Fitting a nanobody to a SpoVT-AbrB domain-containing protein

The nanobody covers a helix and the following loop of its target, a SpoVT-AbrB domain-containing protein. On this surface, acidic side chains surround exposed leucines and an asparagine. All structures and binding effects described here are computed, and none has been measured in an experiment.

Target sequence: MQKLKEHVGVNGLCIPTQIMEEYGIKEGSSVTVELDRGCIKIFPKEVTPDEIENNALGYLLENVGDAVVIEKPEFCKDKWNVPVLYAEKEVGRLVFSKSGGLISDESSAPREIIERINED

Starting nanobody: EVQLVESGGGQVETGGSLRLSCQASGSISDIRVMAWFRQRPGKEREFVATIGISDGSTTYGSSVKGRFTISRDNAKSTVYLQMNSLKPEDTAVYYCYALQGNDKSWGQGTQVTVSS

Folding the sequences together gives this model.
């Protein structure tokens, strides 16, 4: 059993990111917090294809607009891939981590998607 | 084809609350996502919130996160938007949106006015 000593501050309890990463919890990912009789348990959130689909649609609706559609999320090499289409042509791709966080530097930027929509 | 009808709009004072409803009817099988958008005066339509119909997962626009809650009642084919801590800048026409397969449907909109 490994023990960590931390102090509760004005913003609550801070656990170092390197410790959280050892348990599969990365910056920007979601967790399930279970509260039980004097303890707090933190678990990585299980992510489904439907949840990835909703995350992708929400991101596109907010940042690109409603002209695009997506294909079903594909899980490959520990990442989720979501092709973005306009008029049956792929105009971008969104990549999410295993825990459902968008990986911006591996994803098409919203401006790139918008430019590809406008080229046609 | 799916039809969307919004209701629950009206006038409320700053700090107040309203609950919008959007009922889907017609050919409602295979709806993937329902969402709320709004169009503020002189602005383009902007994203407010989504809900995945099968799994209930939600996303929110940054300007409403923490104040608005989207929810569903699949038995009634209805999606709600609970709006709390309303501000004058929330004044807008609120539109319901549904994605069925790749087909997009919009409601007619409902006016929300937040007075000082």
């Amino acid at each position: 059993m490994q023990k960590l000593k931390e102090h509760v501050g004005v913003n609550g309890l801070c656990i170092p990111t390197q410790i959280m990463e050892e348990y599969g919890i990365k910056e920007g990912s979601s967790v399930t917090v279970e509260l039980d009789r004097g303890c707090i348990k933190i678990f990585p959130k299980e992510v489904t294809p439907d949840e990835i689909e909703n995350n992708a649609l929400g991101y596109l609706l907010e940042n690109v607009g409603d002209a695009v559609v997506i294909e079903k999320p594909e899980f490959c090499k520990d990442k989720w891939n979501v092709p973005v289409l306009y008029a049956e042509k792929e105009v971008g791709r969104l990549v999410f981590s295993k825990s459902g966080g968008l990986i911006s530097d591996e994803s098409s930027a919203p401006r790139e998607i918008i430019e590809r929509i406008n080229e046609d | 084809e799916v039809q969307l009808v919004e209701s629950g709009g009206g006038q409320v004072e700053t700090g107040g609350s309203l609950r919008l409803s959007c009922q889907a009817s017609g050919s409602i099988s295979d709806i993937r996502v329902m969402a709320w958008f709004r169009q503020r005066p002189g602005k383009e339509r902007e994203f407010v919130a989504t809900i995945g119909i099968s799994d209930g997962s939600t996303t929110y626009g940054s300007s409403v996160k923490g104040r608005f809650t989207i929810s569903r009642d699949n038995a009634k084919s209805t999606v709600y938007l609970q709006m709390n801590s309303l501000k004058p800048e929330d004044t807008a026409v609120y539109y319901c949106y549904a994605l069925q397969g790749n087909d997009k449907s919009w409601g007619q909109g409902t006016q929300v006015t937040v007075s000082s």

Numbering runs sequentially along each chain, without an antibody scheme. At the start, binder Val33 and Leu99 rest against target Leu57, while binder Phe37, Phe47 and Tyr97 gather around target Leu61. Of the binding loops, CDR1 reaches target Glu53, CDR2 hydrogen-bonds to target Asp50, Glu51 and Asn54, and CDR3 meets target Asp66 and Val69. This design is the first running best.

The first candidate, p.Arg32Tyr/p.Ser57Leu, is expected to be a much weaker binder. It removes binder Arg32's salt bridge to target Glu53 and the Ser57 hydroxyl that bonds to target Asn54. No reliable pose emerges, so what the new side chains do is unknown.

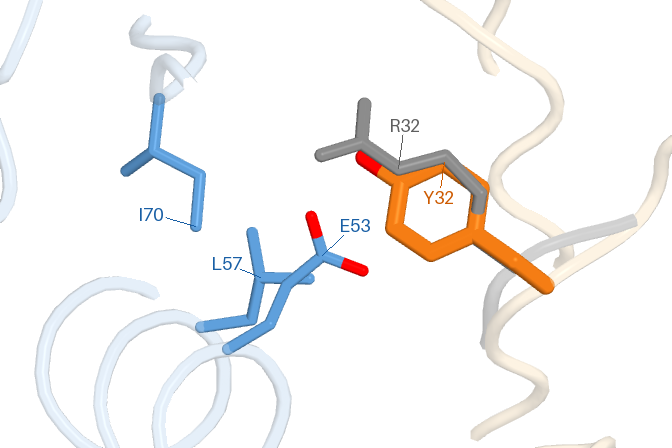
Binder p.Arg32Tyr is overlaid on the earlier pose, with the old side chain gray, the new one orange, and target Glu53, Leu57 and Ile70 blue. Only one of the repeated predictions is pictured each time, with dashes for its possible hydrogen bonds; the text follows the consensus of the predictions, so the two can differ.

With p.Gly52Leu/p.Ser57Arg/p.Asn102Lys comes a predicted loss. Binder Gly52 and Ser57 lie beside target Asn54, and binder Asn102 touches target Val69. Two bulky replacements may crowd the helix, though the candidate's placement is uncertain.

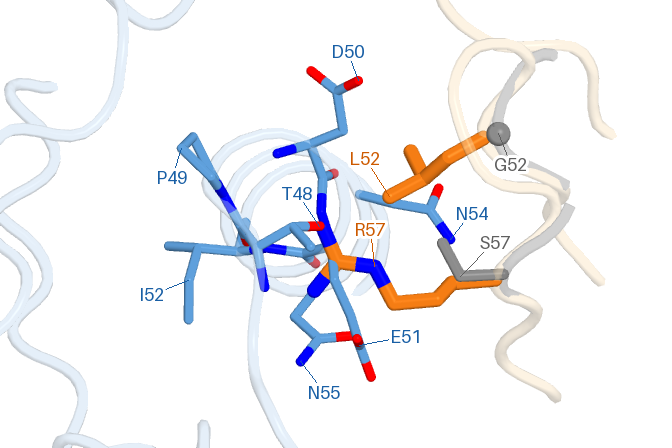
Binder p.Ser57Arg and p.Gly52Leu are overlaid on the earlier pose near target Asp50, Glu51 and Asn54.

The pair p.Arg32Tyr/p.Asp55Ser is predicted to improve binding greatly and becomes the running best. Binder Tyr32 trades the salt bridge for packing against target Glu53 and Leu57. Binder Ser55 lies against target Asp50, whereas the aspartate bonded to the target's Glu51 backbone. Elsewhere, binder Lys104 gains a salt bridge to target Asp66, while binder Ser54 and Ser57 lose side-chain hydrogen bonds. Removing a negative charge beside acidic residues plausibly relieves repulsion, but neither change is tested alone.

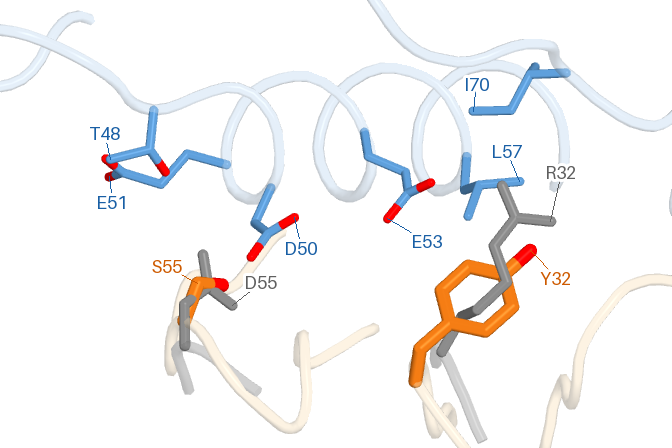
Binder p.Asp55Ser and p.Arg32Tyr appear with target Asp50, Glu51, Glu53 and Leu57.

Next, p.Tyr32Ile/p.Lys104Tyr gives a large predicted loss. It surrenders the binder's ring against target Glu53 and Leu57 and its positive charge beside target Asp66. The model cannot settle on a new arrangement.

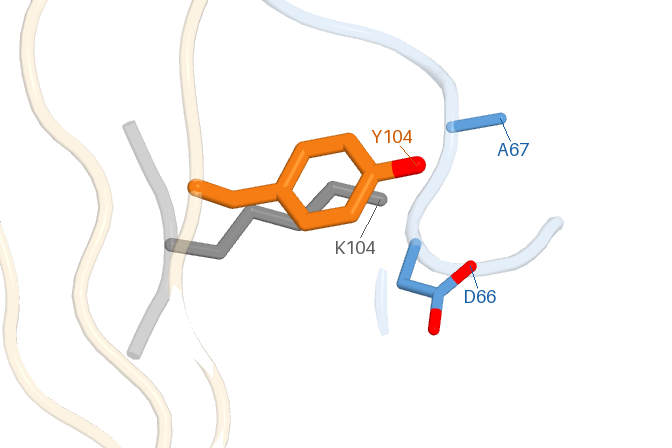
Binder p.Lys104Tyr is shown beside target Asp66 and Ala67.

The candidate p.Gly52Ala/p.Thr58Tyr/p.Lys104Thr is predicted to impair binding severely. In the running best, binder Gly52 bonds through its backbone to target Asn54, which binder Thr58 only grazes. An added methyl may disturb that approach, and binder Thr104 cannot keep the salt bridge, but there is no dependable pose to check.

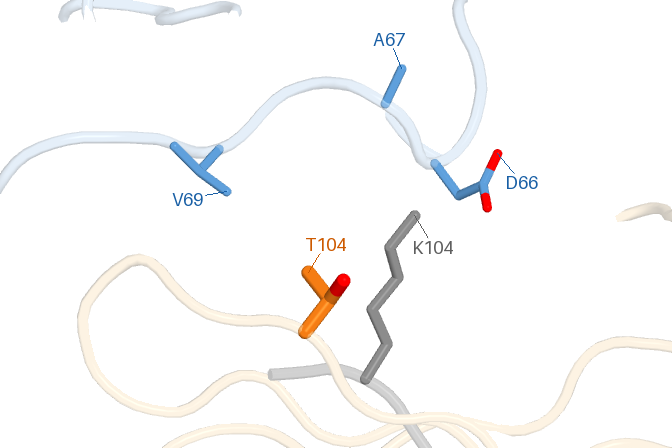
Binder p.Lys104Thr appears with target Asp66, Ala67 and Val69.

For p.Ile51Leu/p.Ser57Ile, the expectation is a much weaker binder. Binder Ile51 hardly meets the target, whereas Ser57 rests on target Glu51 and bonds through its backbone to target Asn54. A branched hydrocarbon may fit this polar spot poorly, though the complex is unresolved.

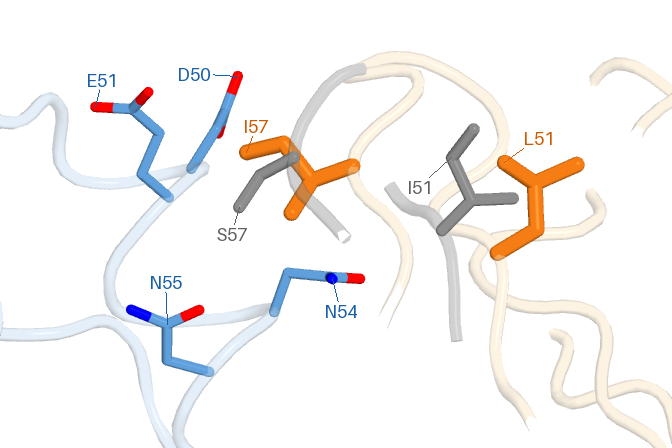
Binder p.Ser57Ile and p.Ile51Leu are drawn near target Glu51 and Asn54.

A candidate carrying p.Thr50Ser/p.Ser57Val shows a large predicted loss. Both original binder residues hydrogen-bond to target Asn54. Serine keeps a hydroxyl and valine does not, but without a trustworthy pose their effects remain unclear.

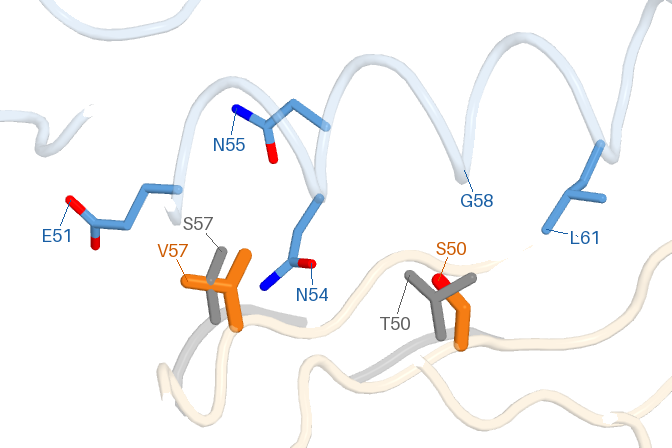
Binder p.Ser57Val and p.Thr50Ser appear with target Glu51, Asn54 and Gly58.

The changes p.Tyr32Ile/p.Thr58Ser are predicted to impair binding sharply. Binder Ile32 only brushes the helix that tyrosine covered, and Ser58 makes no lasting contact. Binder Thr50, Gly52 and Ser57 all lose their hydrogen bonds to target Asn54, and a new one from binder Ser55 apparently does not compensate. Changes can thus disturb contacts made by untouched residues.

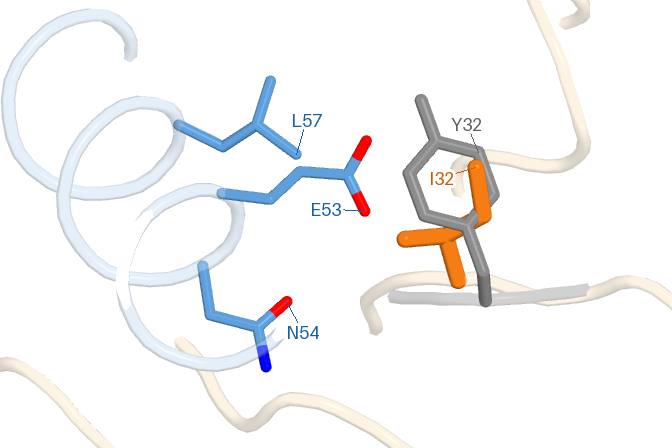
Binder p.Tyr32Ile is shown with target Glu53, Asn54 and Leu57.

With p.Thr50Asp/p.Ser57Thr, the nanobody is expected to be a far weaker binder. Again two partners of target Asn54 are replaced, and no convincing pose results. Adding negative charge against an acidic helix is one possible cause, and branching at binder position 57 is another.

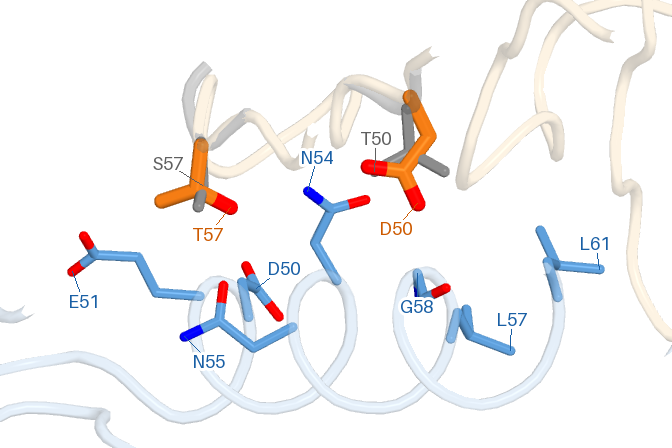
Binder p.Ser57Thr and p.Thr50Asp are overlaid on the earlier pose near target Glu51, Asn54 and Leu57.

The combination p.Ser55Leu/p.Tyr97Leu/p.Asn102Thr brings a large predicted loss. The original binder residues touch target Asp50, Leu61 and Val69, respectively. The candidate cannot be placed reliably, so the contacts do not single out a cause.

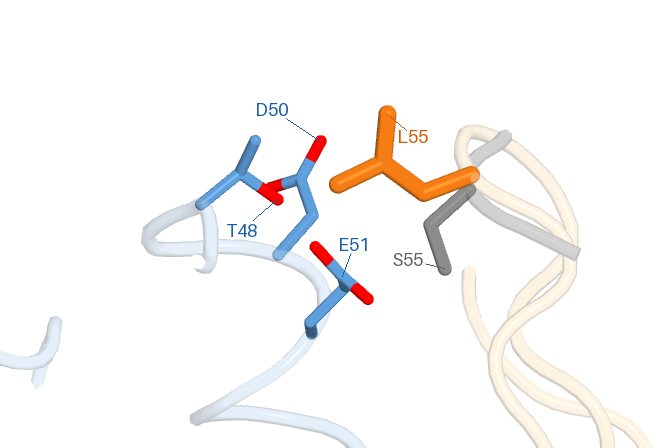
Binder p.Ser55Leu is overlaid on the earlier pose beside target Thr48, Asp50 and Glu51.

The combination p.Tyr32Arg/p.Ile51Val/p.Thr59Tyr brings a predicted gain and becomes the running best. Where binder Thr59 touched target Asn55, the new tyrosine lies against the target's Gly58, Tyr59 and Glu62 and hydrogen-bonds to that glutamate. Glycine leaves room on a helix surface, which may suit a flat ring. Binder Arg32 regains its salt bridge to target Glu53, Val51 stays marginal, and Thr50 loses its bond to target Asn54.

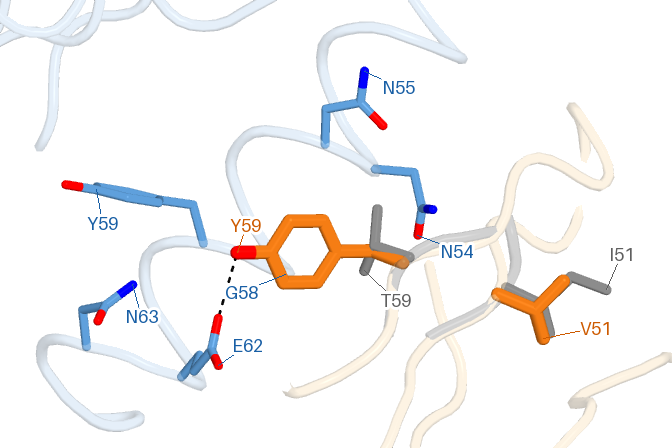
Binder p.Thr59Tyr and p.Ile51Val appear with target Asn54, Gly58, Tyr59 and Glu62.

Then p.Val33Leu/p.Tyr97Arg is predicted to impair binding greatly. Binder Leu33 touches target Asn54 and Leu57, as valine did. Binder Arg97 forms a salt bridge with target Asp66 but gives up tyrosine's packing against target Leu61, and binder Asn102 loses hold of target Val69. The new charge pair may not repay the lost hydrophobic contact.

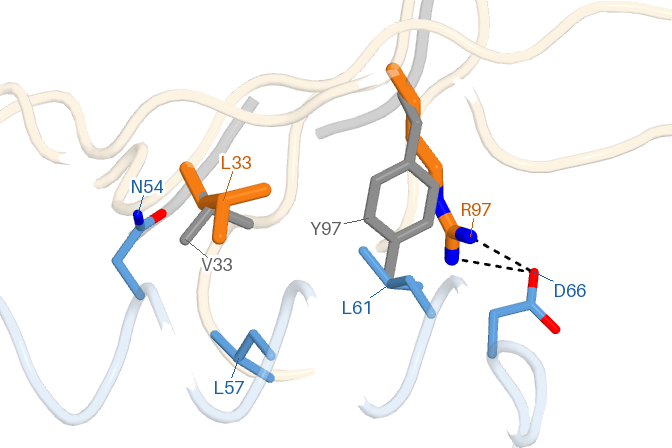
Binder p.Val33Leu and p.Tyr97Arg are drawn with target Asn54, Leu57, Leu61 and Asp66.

The candidate p.Thr50Tyr/p.Tyr97His is expected to be a much weaker binder. Binder Thr50 skims target Asn54 and Gly58, where a ring may not fit, and histidine offers target Leu61 less hydrophobic surface than tyrosine. Both explanations are tentative because the pose is uncertain.

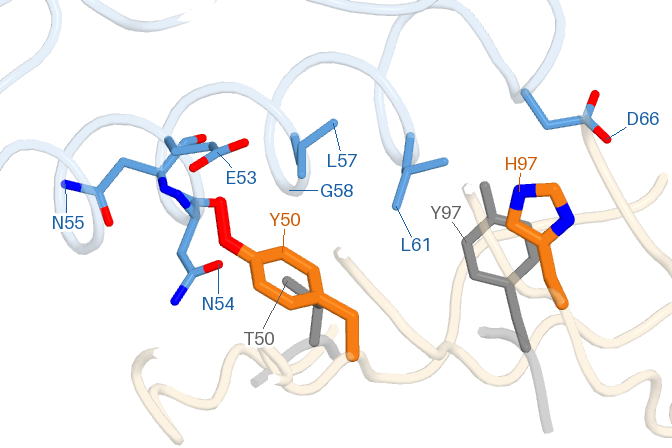
Binder p.Thr50Tyr and p.Tyr97His are shown near target Asn54, Gly58 and Leu61.

The candidate p.Asn102Arg/p.Lys104Leu is expected to be a stronger binder and takes over as the running best. Binder Arg102 exchanges asparagine's contact with target Val69 for a salt bridge to target Glu71 and packing against target Leu85. Binder Leu104 gives up lysine's contacts with target Asp66 and covers target Ala67 and Val69. Binder Arg32 also gains a hydrogen bond to the target's Ile70 backbone. The changes seem complementary, one matching the loop's charge and the other its nonpolar surface.

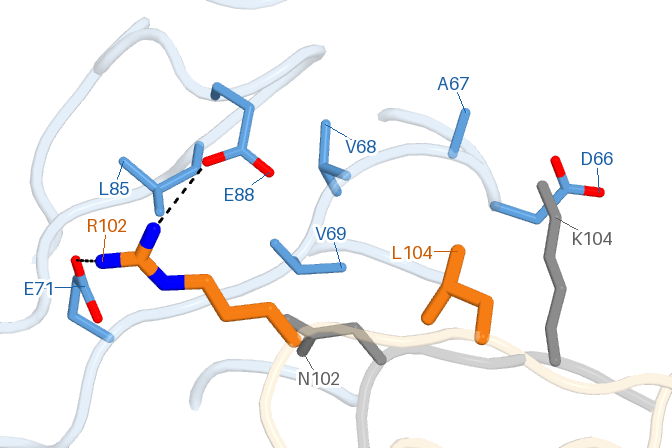
Binder p.Lys104Leu and p.Asn102Arg appear with target Ala67, Val69, Glu71 and Leu85.

For p.Tyr59Thr/p.Arg102Ser, the result is a predicted loss. Binder Thr59 only grazes the helix and no longer reaches target Glu62. Binder Ser102 brushes target Val69, leaving target Glu71 and Leu85 behind. This supports the value of the longer side chains without separating their contributions.

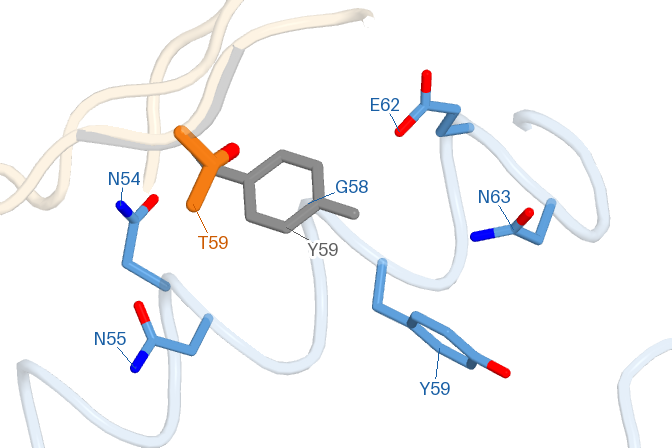
Binder p.Tyr59Thr is drawn beside target Gly58, Tyr59 and Glu62.

The pair p.Arg32Leu/p.Gly52Asp is predicted to impair binding severely. Leucine cannot reproduce arginine's polar bonds to target Glu53 and Ile70. Aspartate adds bulk and negative charge where binder Gly52 approaches target Asn54. Either could explain why no credible pose appears.

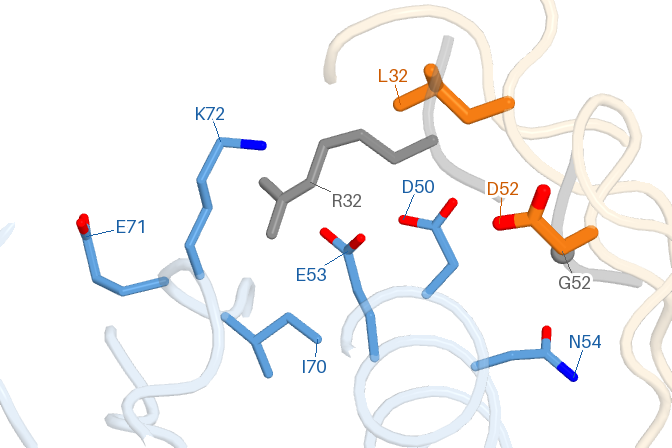
Binder p.Arg32Leu and p.Gly52Asp are shown with target Asp50, Glu53, Asn54 and Ile70.

The overall best design carries p.Ile51Val/p.Asp55Ser/p.Thr59Tyr/p.Asn102Arg/p.Lys104Leu. It is expected to be a much stronger binder than the starting nanobody. Its interface is modelled with confidence and again includes the bond from binder Thr50 to target Asn54.

Final nanobody: EVQLVESGGGQVETGGSLRLSCQASGSISDIRVMAWFRQRPGKEREFVATVGISSGSTYYGSSVKGRFTISRDNAKSTVYLQMNSLKPEDTAVYYCYALQGRDLSWGQGTQVTVSS

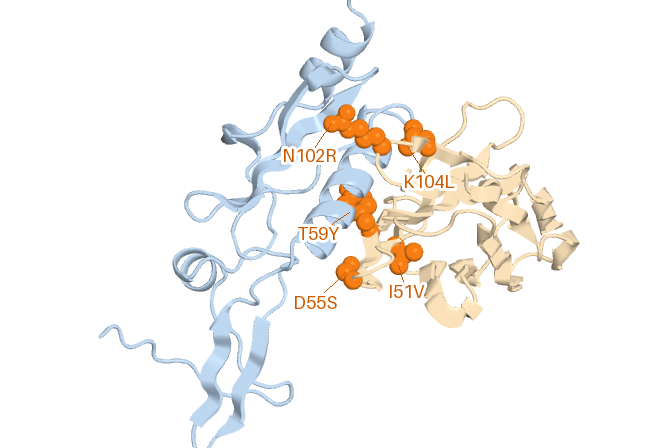
The final complex shows the target in pale blue and the binder in pale orange, with side chains that differ from the start as orange spheres.

The predictions favor a hydrophobic center with charge matching at its edges. Binder Val33, Phe37, Phe47, Tyr97 and Leu99 cover target Leu57 and Leu61. Around them, the favored binder residues are tyrosine at 59 for target Gly58 and Glu62, arginine at 102 for target Glu71, and leucine at 104 for target Ala67 and Val69. Binder position 32 accepts arginine or tyrosine beside target Glu53, while candidates with isoleucine or leucine there fare poorly.

Near target Asp50, Glu51 and Asn54, the predictions favor small, uncharged binder residues: Thr50, Gly52, Ser54, Ser55 and Ser57. They argue against added bulk or acidic side chains here, and against giving up binder Tyr97. Every candidate replacing binder Thr50, Gly52, Ser57 or Tyr97 shows a predicted loss, although each carries other changes too, so these preferences are inferred from combinations.